Engineer: The target is a protein kinase domain-containing protein from Phytophthora.

Target sequence: MTAGVGSSLWMAPEVMMGKRYGEKADVFSLGVVISELDTHDLPYSHAKEGNSSGSGHPLPDTAVLQMVSMGKLRVRFSPFMDPGMARFVGSCVSVDPQLRPTAAEVLYYLQVATRNQHF

Starting minibinder: SLAEKLKKIGINSREDAKKVIKELEKEIEKLEKEIAKIKDKNSEEYKRLKKKLKIYKIYREALQPLLDHIHSEELFIALFQSVMSQIDNFLQ

All structures and changes in binding here are computed predictions, with no measurement to confirm them.

What happens with Q to L at position 86 of the binder?

Analyst: Q86, in helix 4, rests against the target's F119. The mutation is predicted to weaken binding, so the start remains the working design. Leucine finds no lasting partner, and although the binder gains contacts elsewhere, its I70 loses the target's S29 and L30. That shift may explain the cost.

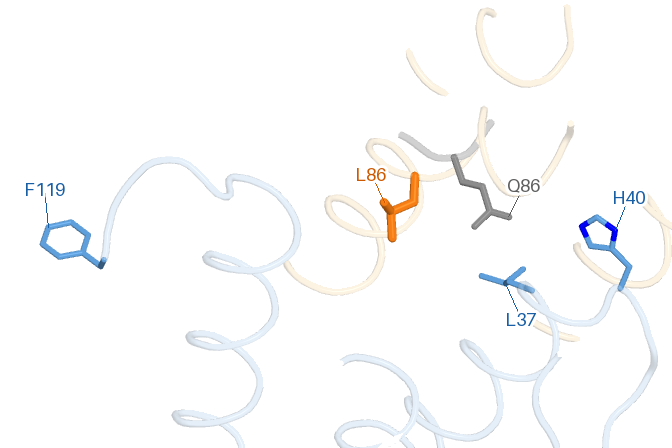
Q to L at position 86 near target L37, H40 and F119, with the old side chain gray, the new one orange and target residues blue. Dashes in these pictures mark polar contacts in a single prediction; the text counts only contacts that most of the models share.

Engineer: And S to D at position 72?

Analyst: This loop serine hydrogen-bonds through its backbone to the target's D26. Predicted binding is essentially unchanged. Aspartate keeps the bond, probably because it needs no particular side chain. Serine stays.

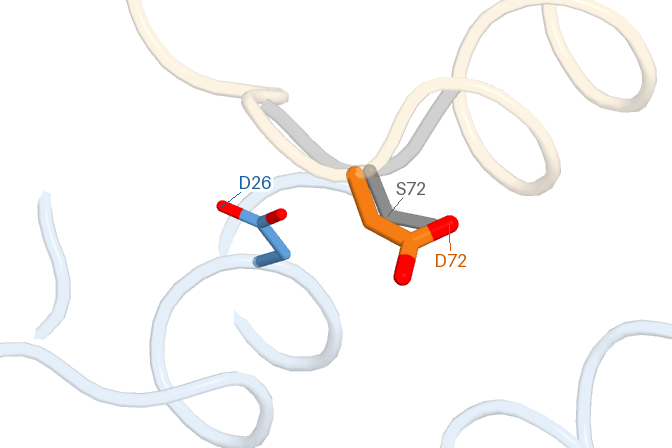
S to D at position 72, with target D26.

Engineer: What about L to R at position 79?

Analyst: L79 in helix 4 lies against the target's L30 and V33. Arginine is predicted to weaken binding severely, and no reliable bound arrangement emerges. Burying a charge among hydrophobic side chains is the likely problem.

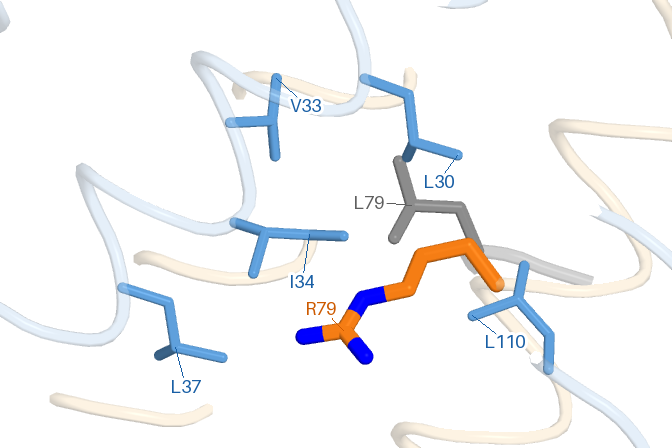
L to R at position 79, with target L30, V33, I34, L37 and L110.

Engineer: How does I to T at position 70 fare?

Analyst: From the loop, I70 touches the target's D26, S29 and L30. This mutant is predicted to bind more weakly. Threonine keeps only D26, and the binder's V83 loses the target's L37. A smaller, more polar residue seems to fill the site poorly.

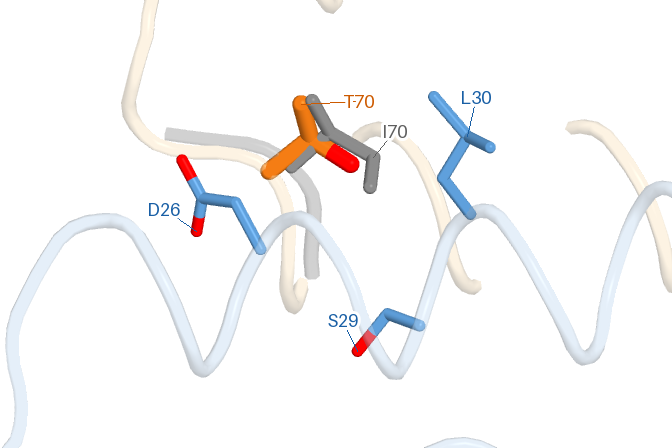
I to T at position 70, with target D26, S29 and L30.

Engineer: And I to F at position 70?

Analyst: Replacing that same isoleucine with phenylalanine is predicted to weaken binding greatly. The binder cannot be placed with confidence, so its contacts are unknown, but the ring may be too bulky for the space.

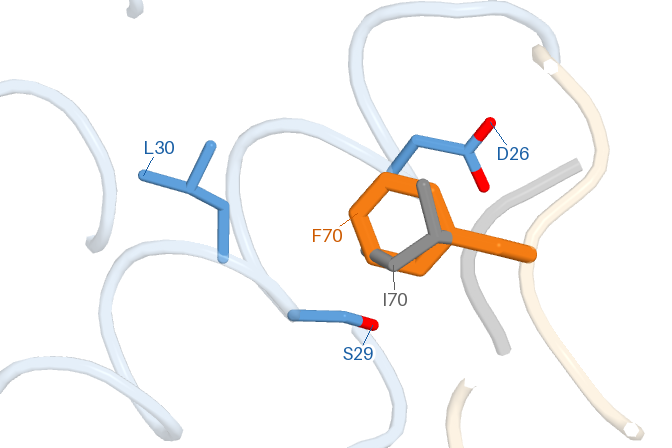
I to F at position 70, with target D26, S29 and L30.

Engineer: What does H to I at position 71 do?

Analyst: The loop's H71 leans on the target's Y21, while its backbone hydrogen-bonds to the target's D26. The prediction is weaker binding. Isoleucine keeps both interactions, and the binder's V83 loses the target's L37, so the local contacts offer no clear explanation.

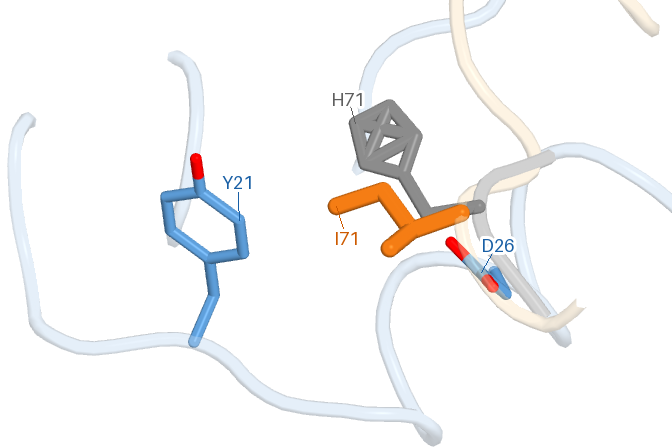
H to I at position 71, with target Y21 and D26.

Engineer: What about E to K at position 61?

Analyst: E61, in helix 3, touches the target's L42. Reversing the charge leaves predicted binding about the same, and the working design is still the start. Lysine also reaches L42, suggesting that the sign of the charge matters little here.

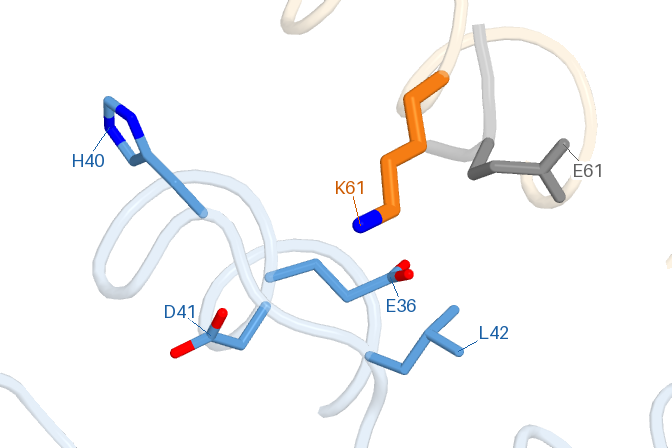
E to K at position 61, with target E36, H40, D41 and L42.

Engineer: And L to V at position 75?

Analyst: L75 in helix 4 nestles against the target's A103, V106 and L107. Valine is predicted to weaken binding sharply. It only grazes the target's L30 and A103, and the binder's H69 loses the target's W10. Though hydrophobic, valine is probably too short for this pocket.

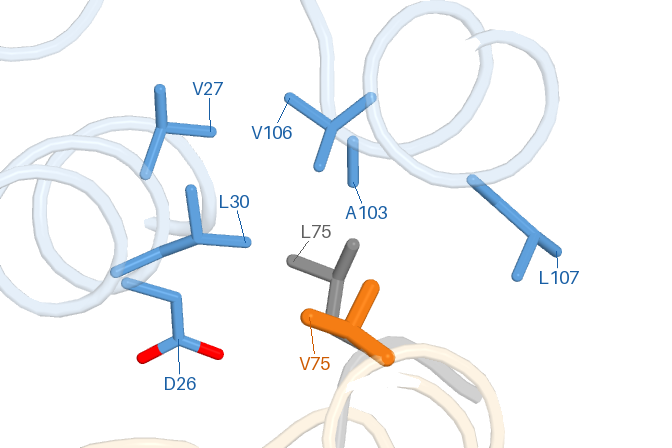
L to V at position 75, with target L30, A103, V106 and L107.

Engineer: How about E to S at position 61?

Analyst: This replaces the glutamate lying against the target's L42, and it is predicted to strengthen binding. Serine trades that contact for a hydrogen bond to the target's E36. Since lysine makes little difference, the gain plausibly comes from a short, well-placed hydroxyl more than from removing negative charge. S61 enters the working design.

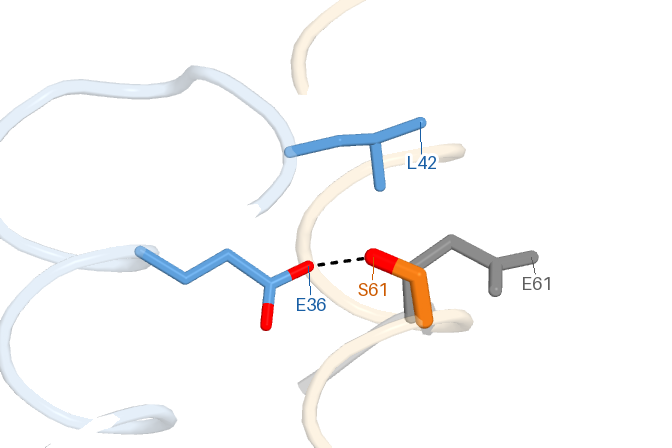
E to S at position 61, with target E36 and L42.

Engineer: What follows from S to Y at position 82?

Analyst: In the working design, S82 of helix 4 has no persistent target contact. Tyrosine is predicted to strengthen binding and is carried forward. It reaches the target's I34, L37, M85, L110 and A113, while the binder's L79 also gains I34 and L110. The ring appears to cover a hydrophobic patch that serine leaves open.

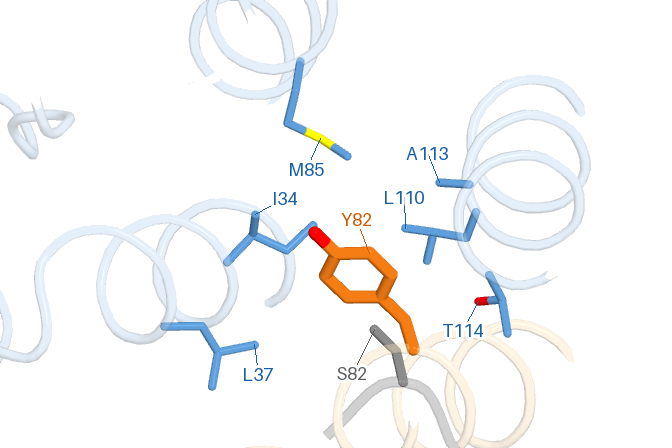
S to Y at position 82, with target I34, L37, M85, L110 and A113.

Engineer: And A to Q at position 62?

Analyst: A62 in helix 3 sits against the target's L37. A large weakening of binding is predicted. Glutamine touches the target's E36 and L37 and hydrogen-bonds to the E36 backbone, but the binder's K54 loses its salt bridge to the target's D41, and the binder's I55 and I58 lose some packing. The longer side chain may wedge the helix away, costing more than the new bond supplies.

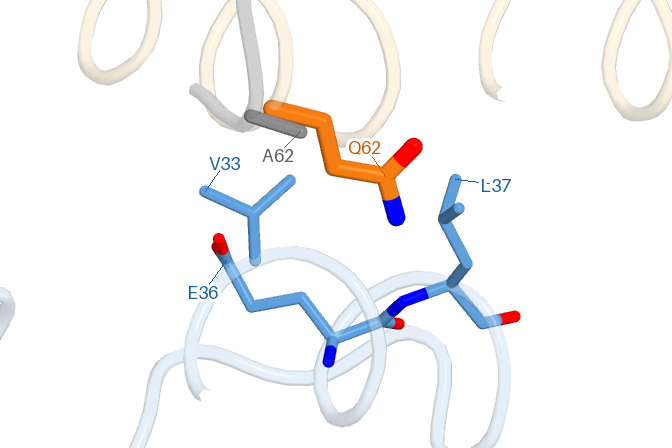
A to Q at position 62, with target V33, E36 and L37.

Engineer: What about N to E at position 89?

Analyst: N89, near the end of helix 4, just brushes the target's Q117 and H118. Predicted binding holds steady, and asparagine stays. Glutamate only skims Q117, probably too lightly to matter.

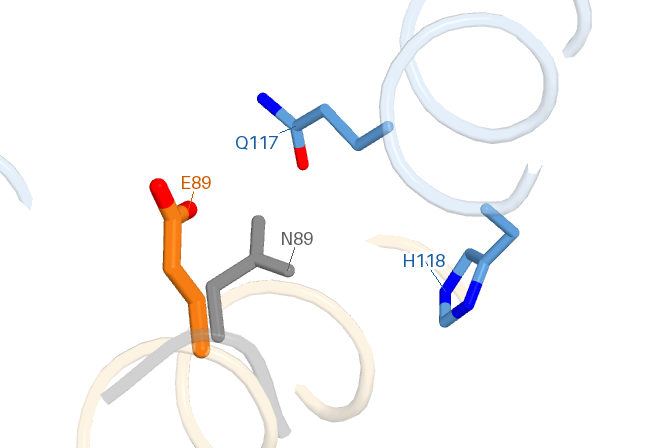
N to E at position 89, with target Q117 and H118.

Engineer: How does L to M at position 75 compare?

Analyst: Leucine still meets the target's A103, V106 and L107. The mutant is predicted to bind about equally well and is not adopted. Methionine gives up L107 but adds the target's D26, V27 and L30, so its flexible chain seems to fill the pocket in another way.

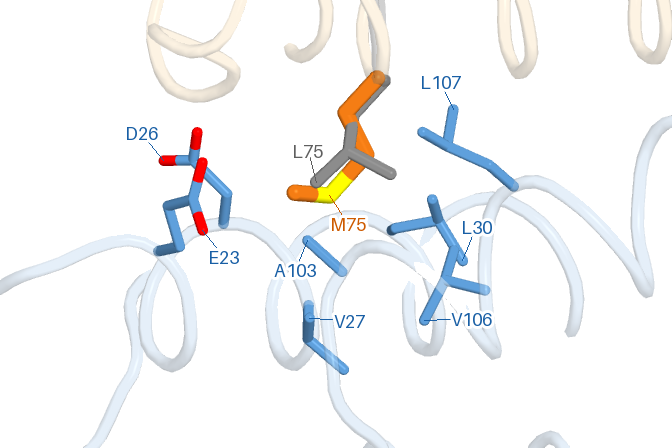
L to M at position 75, with target D26, V27, L30, A103, V106 and L107.

Engineer: And L to W at position 75?

Analyst: In place of the same leucine, tryptophan is predicted to weaken binding markedly. It contacts the target's V27, L30, A103 and V106, but the binder's I70 loses the target's S29 and L30, and its H69 loses the target's M11. The rigid ring probably displaces the neighboring loop. Together with valine and methionine, this suggests a narrow size preference.

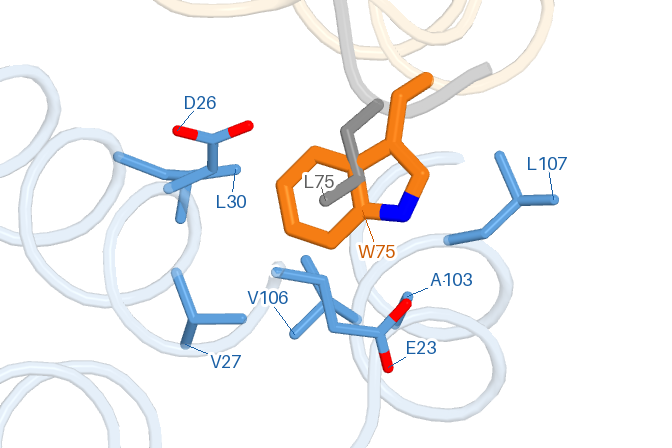
L to W at position 75, with target V27, L30, A103, V106 and L107.

Engineer: What does S to F at position 72 do?

Analyst: Serine's contact is its backbone bond to the target's D26. Binding is predicted to weaken. Phenylalanine keeps the bond and lies against the target's G22, E23 and D26, yet the binder's I55, I58 and Y82 lose some packing. Aspartate is tolerated here, so the ring's bulk may be shifting the binder.

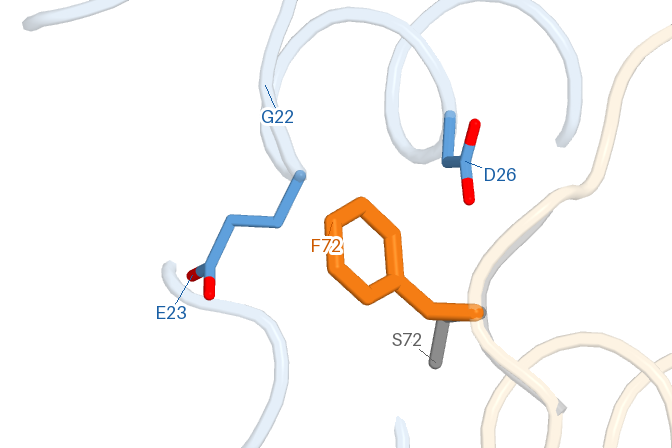
S to F at position 72, with target G22, E23 and D26.

Engineer: How about L to K at position 66?

Analyst: L66 in helix 3 presses on the target's V33. This mutation is predicted to weaken binding greatly. Lysine makes no stable contact, and the binder's H69 and L79 lose the target's M11 and L110, respectively. The charge likely cannot settle on this nonpolar surface.

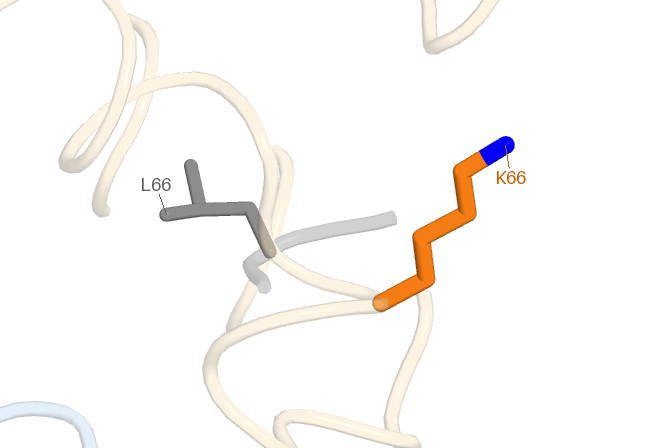
L to K at position 66, with the old binder overlaid on the new pose and no target residue near enough to draw.

Engineer: And P to A at position 65?

Analyst: P65, within helix 3, rests on the target's W10. Alanine is predicted to strengthen binding and joins the working design. It keeps that contact, and the binder's H69 now meets W10 too. Proline lacks the backbone NH used in helical hydrogen bonds, so alanine may allow a more regular helix.

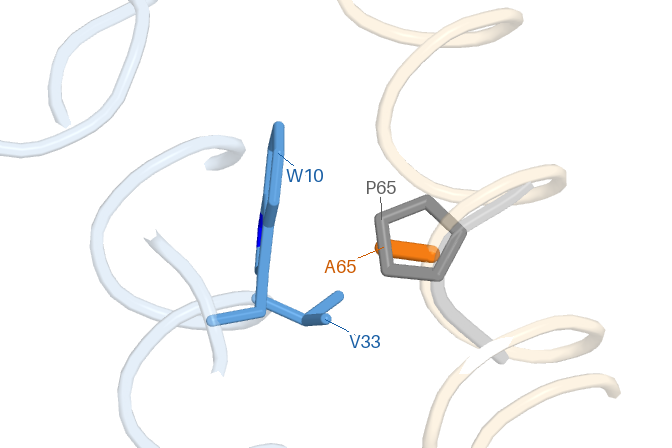
P to A at position 65, with target W10 and V33.

Engineer: What about N to P at position 89?

Analyst: N89 now hydrogen-bonds to the target's Q117. Little change in binding is predicted, so asparagine remains. Proline has no lasting contact, while other contacts are both gained and lost. A position so near the chain's end probably contributes little.

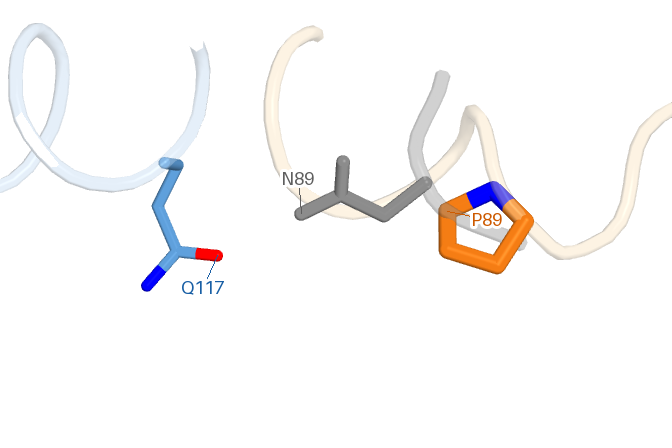
N to P at position 89, with target Q117.

Engineer: Which design comes out best overall?

Analyst: The one combining E to S at position 61, P to A at position 65 and S to Y at position 82. It is predicted to bind far more strongly than the start, with a confidently modelled interface.

Its sequence: SLAEKLKKIGINSREDAKKVIKELEKEIEKLEKEIAKIKDKNSEEYKRLKKKLKIYKIYRSALQALLDHIHSEELFIALFQYVMSQIDNFLQ

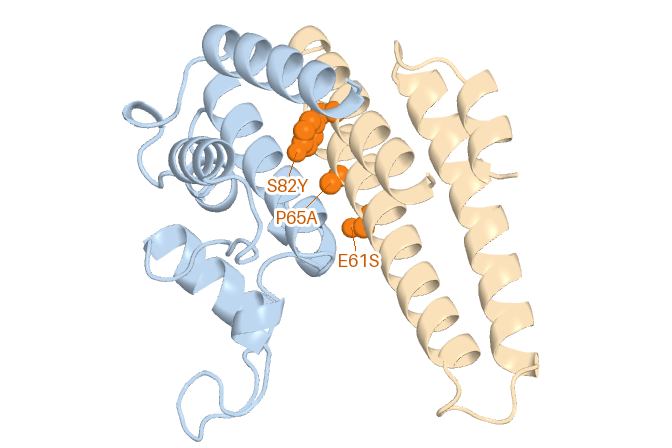
The final complex, with the target pale blue, the binder pale orange and side chains that differ from the start as orange spheres.

Engineer: So what does this target want from a binder?

Analyst: The predictions favor a closely fitted hydrophobic core, with the binder's L66, L79 and Y82 covering the target around L30, V33, I34, L37 and L110. They prefer isoleucine at binder position 70 and leucine or methionine at 75. The binder's loop holds the target's D26 through its backbone, with histidine favored at 71 and serine or aspartate at 72.

Along helix 3 they favor small residues: serine at 61 to bond with the target's E36, and alanine at 62 and 65. Glutamine is preferred to leucine at 86, while 89 is tolerant. They disfavor positive charge at 66 or 79, shorter side chains at 70 or 75, glutamine at 62, proline at 65, and aromatic bulk at 70, 72 or 75.